User: The target is a DUF177 domain-containing protein from Bacteroidota: MNKKENSYIIPITGLSVGYREYQYVIDDSFFEMFDYSEVRKGLVSVNLGILKQESSFILSLEINGKVVLACDRCGDNYEQDIQNTAEVFLKYGDIFEENNDDVIVITKDECEFDVSSLIYEYIILALPIHRVHQDKNDCNPEVIKYLEENEVKETTEIDPRWKCLENYNKEKDN
The starting design is a 69-residue minibinder: QEEEIEEVIKKALRKIANKKKSLHYIIRLAAYLAFIELIGSNPKLSKEEIQKKFKKIMLKVLRMFMKLQ

A model of the two together, with the target as the first chain:
């Protein structure tokens, strides 16, 4: 039987109607709970607000901190600042559903809600799509030299609204 | 509507399932492929709307992958 981290389990049936806050400090040990995660290191502050209403809950997440990512440009690790806010609604229903990203349906017999997966998901969503050193000069200079010599340009004539997706288009061989 | 989105995502994941790439790369690529198929270059969408829709697709891809673990 796997051991759960109790600090992320909220006794939702025991909450009174109204507002409560929970504070989490997310470190390397948090990411170890997710074996498949490539984010292995970080220090992230999470504030969780829960507004319990008569038959529903509004969960508010505020996420700020740093994680270590591999730079998509040069491959070396760097510290990435992250920030995210989110609202998620919990409501009661007959069967569990999380098909809608804004709403989770829980059953009446669920007396606890584990927020660790939700926190992880919104940390991952806070990562930039274009994951590179903030300053190109911090990148591995051998890789930058290779890219410049092979006419790999950072500027393209694409819709500016899609610029954050550019690196996915350049992946040829995989 | 949700069923169409899920089917597009499954198609994208099958295309890249054999790639020797990191989980984050697979998730991002699958979300991008699904986004392109579902949304394309719709000229009526603003930059904010495009980013919001892409994040929703990415969350769905992430949750679908986590269920397989």
């Amino acid at each position: 039987m796997n051991k759960k981290e109790n600090s992320y389990i909220i006794p939702i049936t025991g909450l009174s109607v109204g507002y409560r806050e929970y504070q989490y400090v997310i470190d390397d040990s948090f990411f170890e709970m997710f074996d498949y995660s490539e984010v292995r290191k970080g220090l992230v502050s999470v504030n969780l607000g829960i507004l319990k209403q008569e038959s529903s809950f509004i969960l508010s997440l505020e996420i700020n901190g740093k994680v270590v990512l591999a730079c998509d440009r040069c491959g070396d690790n760097y510290e990435q600042d992250i920030q995210n806010t989110a609202e998620v609604f919990l409501k009661y229903g007959d069967i569990f559903e999380e098909n809608n990203d804004d709403v989770i349906v829980i059953t009446k017999d669920e007396c606890e809600f584990d927020v660790s997966s939700l926190i992880y998901e919104y940390i991952i969503l806070a990562l930039p799509i274009h994951r590179v050193h903030q300053d190109k000069n911090d990148c591995n200079p051998e890789v930058i030299k290779y890219l410049e010599e092979n006419e790999v340009k950072e500027t393209t004539e694409i819709d500016p609204r899609w610029k954050c997706l550019e690196n996915y288009n350049k992946e040829k061989d995989n | 509507q949700e069923e169409e989105i899920e089917e597009v995502i499954k198609k994208a994941l099958r295309k890249i399932a054999n790639k020797k790439k990191s989980l984050h790369y697979i998730i991002r690529l699958a979300a991008y492929l699904a986004f392109i198929e579902l949304i394309g270059s719709n000229p009526k969408l603003s930059k904010e709307e495009i980013q919001k829709k892409f994040k929703k697709i990415m969350l769905k891809v992430l949750r679908m992958f986590m269920k397989l673990q």
How does it sit on the target?

Advisor: The prediction cannot place it reliably. All structures and binding effects here come from computation, not experiment. Each step mutates the binder and is compared with the parent, the best design so far.

User: Say we put M66→L into the binder. Is a gain, a loss or no real change in binding predicted?

Advisor: No real change. Position 66 is in helix 3, and neither hydrophobic side chain gives a dependable pose, so there are no contacts to compare. M66 stays.

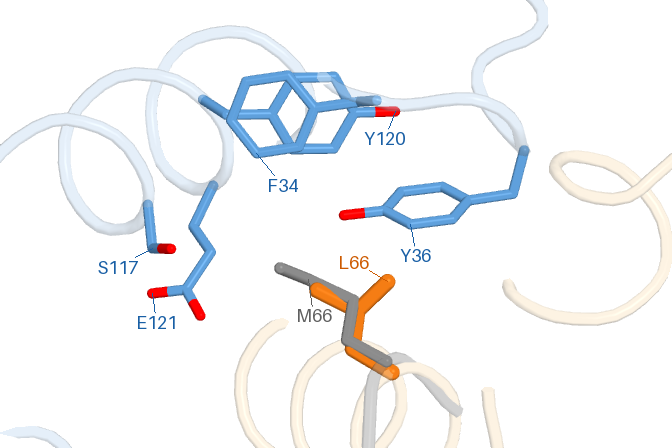
M66→L near target Y36, Y120 and E121, with the old side chain gray, the new one orange and target residues blue. Each close-up shows one of several predicted models, with close polar atoms joined by dashes; the text goes by what most predictions agree on, which may be fewer bonds.

User: Is modelled binding worse or better with Y32→R?

Advisor: Better. The binder now has a credible pose, with R32 in helix 2 grazing target W162. Arginine can lie against an aromatic ring, but so faint a contact hardly explains the gain. This becomes the parent.

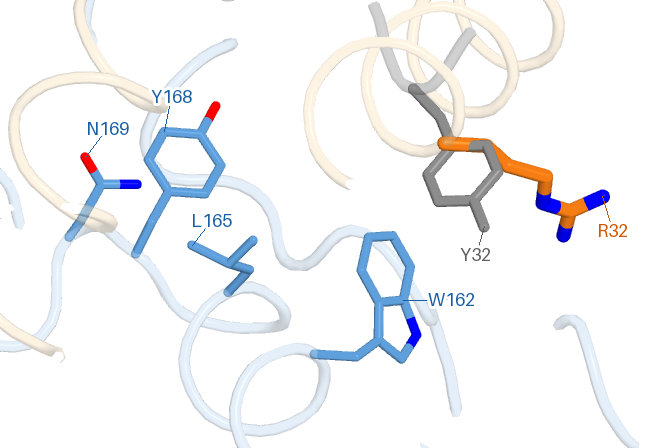
Y32→R near target W162, L165 and Y168.

User: Does K67→R give better predicted affinity than the parent has?

Advisor: No, about equal. K67, in helix 3, only brushes target E98 and N99, while arginine rests against E98 and forms a salt bridge. An exposed charge pair may do little more than replace interactions with water. The parent keeps K67.

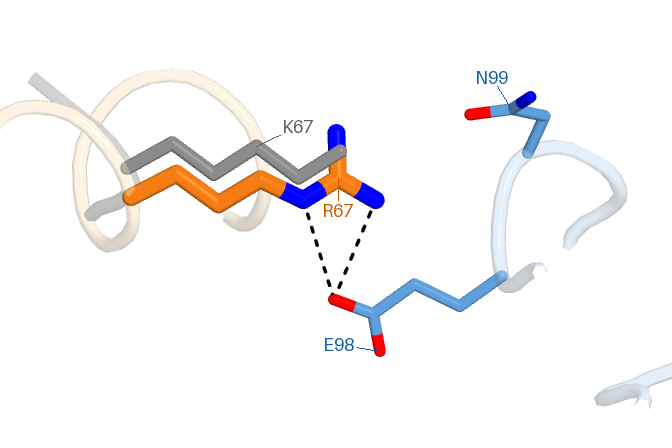
K67→R near target E98 and N99.

User: Does the variant with R28→I, L29→F and I36→F lose predicted affinity?

Advisor: No, it gains a great deal. All three are in helix 2. R28's salt bridge to target D72 gives way to I28 lying against target I129. Position 36, previously without a lasting contact, now meets target R161, while 29 makes none either way.

The binder also shifts. Its H24 trades a hydrogen bond to target D72 for one to the backbone of target I129, and its L23 backbone takes over from its S22 in bonding to target E38, as L23 leaves target I124. Better nonpolar fit may help, but no single mutation can take the credit. All three carry forward.

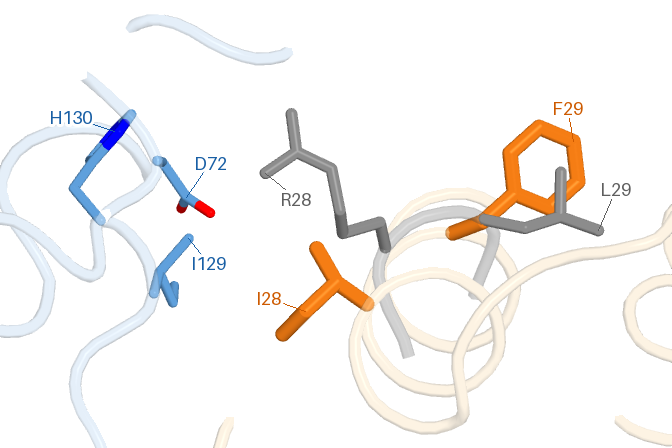
R28→I and L29→F near target D72, I129 and H130.

User: With L33→F, F35→E and K55→R, should we expect a gain, a loss or no real change?

Advisor: A large predicted loss. F33 newly reaches target L165 and Y168, and position 35 has no persistent contact either way. K55 only skims target L125, whereas R55 hydrogen-bonds to target N84 and the T85 backbone. But the binder moves, losing its L23 backbone bond to target E38. The new contacts may come at the cost of a better overall fit. The parent stands.

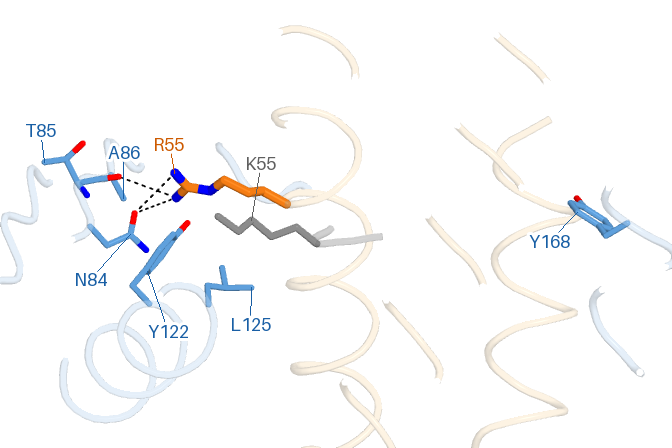
K55→R near target N84, T85 and L125.

User: Is computed binding worse or better with L33→M, K47→R and R63→Y?

Advisor: Much worse, with no reliable pose, so none is kept. Binder L33 and K47 have no regular target partners, but R63, in helix 3, lies against target E98 and E121 and forms a salt bridge with E121. Tyrosine cannot supply that charge, making it a plausible but unproven cause.

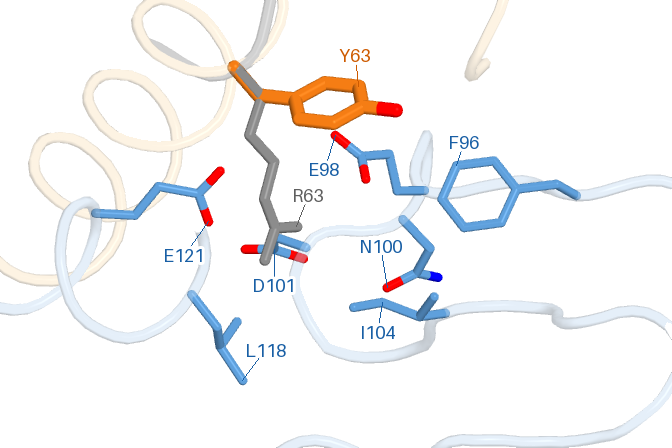
R63→Y near target E98 and E121, with the variant overlaid on the parent's pose.

User: Do F36→T, E48→Q and R63→Y improve on the parent's predicted affinity?

Advisor: No, it is far poorer, and the placement is again uncertain. Binder E48 has no stable contact to lose. R63's salt bridge goes, though, and threonine is a small substitute for the F36 ring against target R161. Either could matter, and the parent stays.

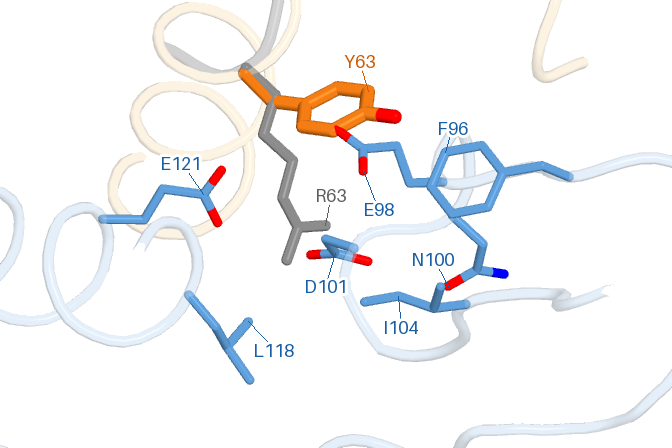
R63→Y superimposed on the parent's pose, beside target E98, D101 and E121.

User: Does the H24→Y variant lose modelled affinity?

Advisor: Yes, a lot. In helix 2, both residues contact target I129 and R131 and keep the backbone-mediated bonds with target E38 and I129. Only histidine hydrogen-bonds to R131, however, and fresh contacts elsewhere, including binder K47 and I50 on target C164, do not compensate. This lone mutation suggests that the site suits histidine's compact ring and well-placed nitrogens. H24 stays.

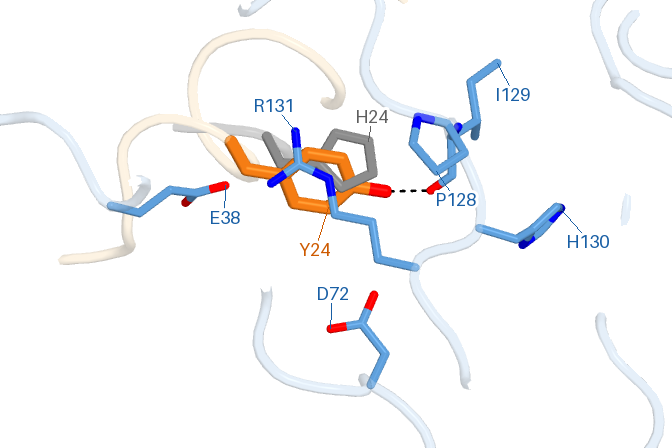
H24→Y near target E38, I129 and R131.

User: Suppose we make E2→A, K60→F and L62→N. Predicted gain, loss or no real change?

Advisor: A heavy loss, without a trustworthy pose. Binder E2, in helix 1, only grazes target N99 and N100. In helix 3, K60 hydrogen-bonds to the target N99 backbone, which phenylalanine's side chain cannot do, and L62 rests on target E121 and I124, a spot probably less suited to polar asparagine. All three are dropped.

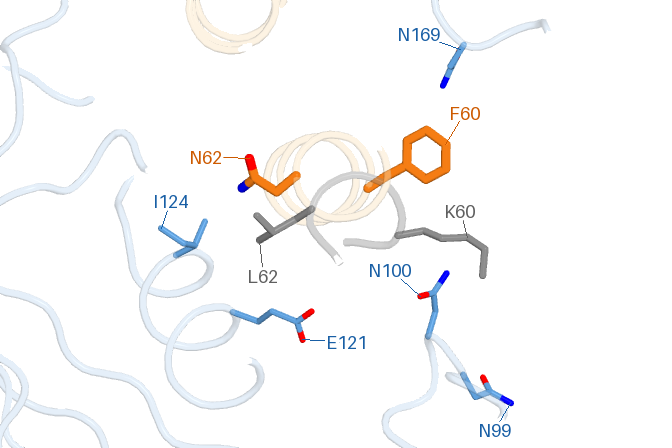
L62→N and K60→F near target N99, E121 and I124.

User: Is predicted binding worse or better with F29→Q, F36→M and L62→Y?

Advisor: Far worse, and the binder cannot be placed with confidence. Methionine removes the ring facing target R161, and tyrosine may crowd leucine's place by target E121 and I124. F29 has no lasting target contact but might support the binder's fold. These effects cannot be separated, and the parent remains.

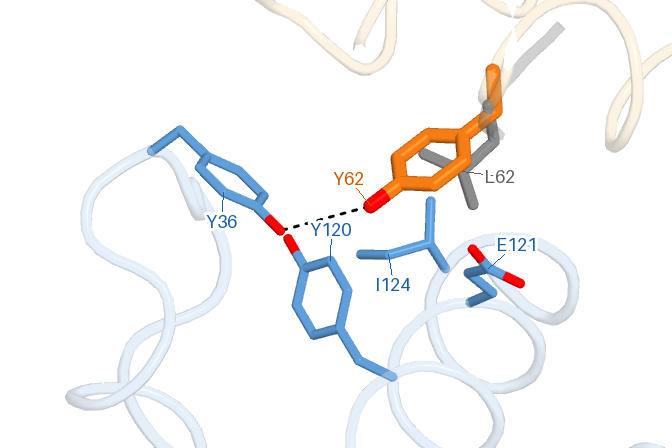
L62→Y near target Y120, E121 and I124.

User: Does H24→Y together with K55→R give better computed affinity than the parent has?

Advisor: No, much poorer. The binder shifts, and Y24 merely brushes target E38, losing histidine's hold on target I129 and R131. R55 makes only glancing contacts with target N84, L125 and A126. Binder R63 gains a salt bridge to target E98, but the tyrosine is not rescued, and neither mutation is kept.

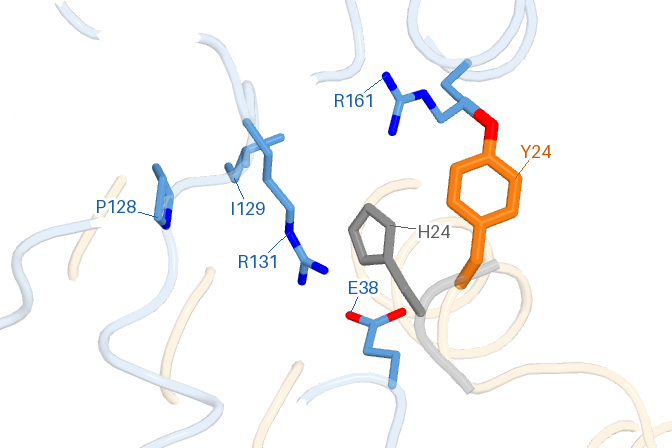
H24→Y beside target E38, P128, I129 and R131.

User: Is the variant with R32→W, L59→F and K60→T expected to lose affinity?

Advisor: Yes, by a wide margin. The pose changes, and position 32 leaves target W162 for L165 and E166. Position 59 keeps target D101 and L125 but exchanges E121 for Y122, while T60 loses lysine's bond to the target N99 backbone. The larger rings may displace the helices, or the lost bond may matter. The parent is retained.

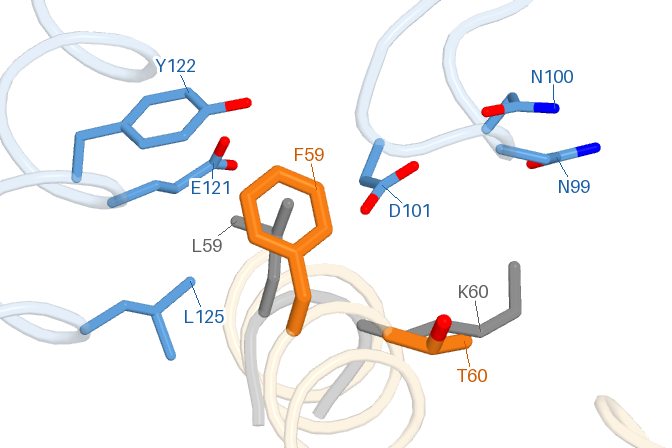
L59→F and K60→T near target N99, D101, E121 and L125.

User: Say we introduce L23→H, Q51→W and R63→Y. Does the model give a gain, a loss or no real change?

Advisor: A large loss, with no dependable pose. Binder L23 lies against target Y36, where histidine would be more polar, and Q51 has no consistent partner. R63→Y again accompanies a lost pose, which strengthens the suspicion without isolating it. Nothing carries forward.

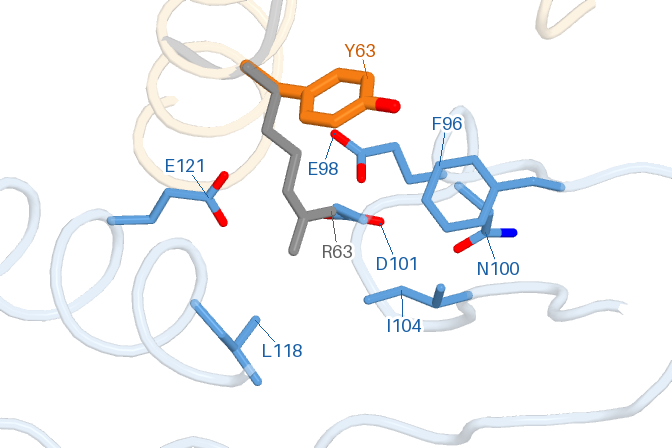
R63→Y placed on the parent's pose, near target E98, L118 and E121.

User: Is modelled binding worse or better with K47→A, K60→H and L62→Q?

Advisor: Much worse, and the placement is unresolved. Binder K47 has no firm contact in the parent. Histidine may not reach the target N99 backbone as K60 does, and glutamine brings a polar group to leucine's spot beside target I124. Both are reasonable suspects, and the parent holds.

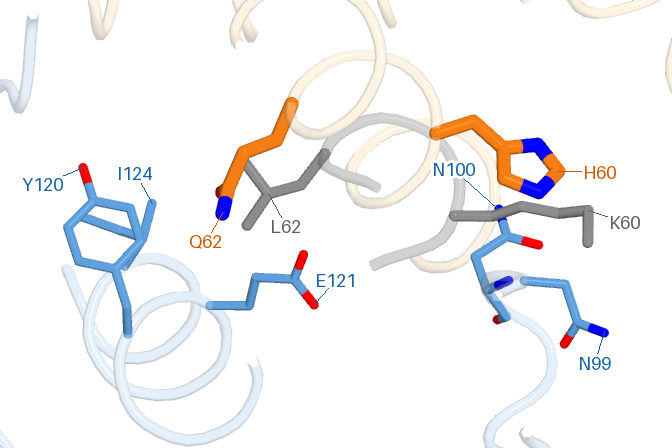
L62→Q and K60→H near target N99, E121 and I124.

User: Do K19→E and K67→R give better predicted affinity than the parent has?

Advisor: Yes, better. Position 19, in a binder loop, makes no sustained target contact before or after. K67 rests against target E98, and R67 forms a salt bridge with it. Elsewhere, binder F35, I39 and K47 gain contacts with target W162, R161 and C164, respectively. K67→R alone made little difference in an earlier parent, so the gain could reflect E19, the changed background or the combination. Both are kept.

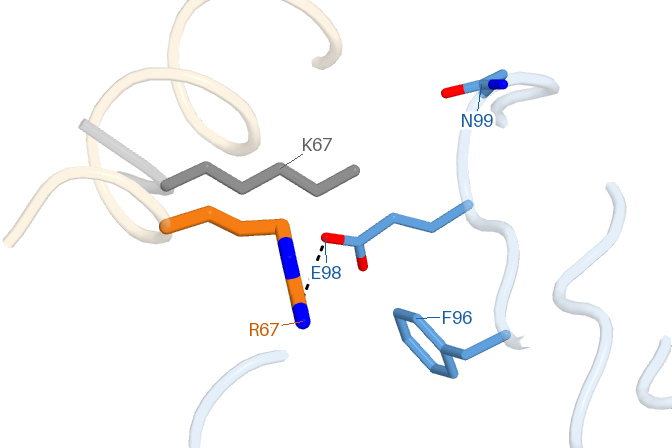
K67→R beside target F96, E98 and N99.

User: Which design comes out best?

Advisor: This last one, with K19→E, R28→I, L29→F, Y32→R, I36→F and K67→R. It has a confident modelled interface and is predicted to bind far better than the start.

Its sequence is: QEEEIEEVIKKALRKIANEKKSLHYIIIFAARLAFFELIGSNPKLSKEEIQKKFKKIMLKVLRMFMRLQ

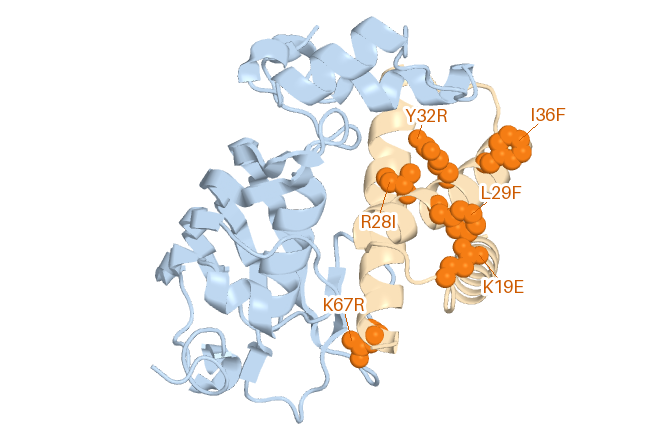
The final complex, with the target pale blue, the binder pale orange and side chains that differ from the start as orange spheres.

User: What does this target want from a binder?

Advisor: The predictions favor an interface carried by helices 2 and 3. In helix 2, binder L23 and H24 bond to target E38 through their backbones. Position 24 favors histidine, which also hydrogen-bonds to target R131, and nonpolar I28 joins it at target I129. Binder R32, F35, F36 and I39 offer long or hydrophobic side chains to target R161 and W162.

In helix 3, hydrophobic F54 meets target I129, W162 and L165, while M58, L59 and L62 cover the patch around target I124 and L125. Binder M66 lies among target F34, Y36 and Y120. Positive charge suits the acidic edge, where binder R63 pairs with target E98 and E121, R67 pairs with E98, and K60 bonds to the N99 backbone.

The clearest thing to avoid is tyrosine at binder position 24. The predictions also disfavor replacing F36, K60, L62 or R63, or introducing arginine at 55, though those changes appear only alongside others. Added contacts are no guarantee of better predicted binding, especially when existing hydrogen bonds are lost.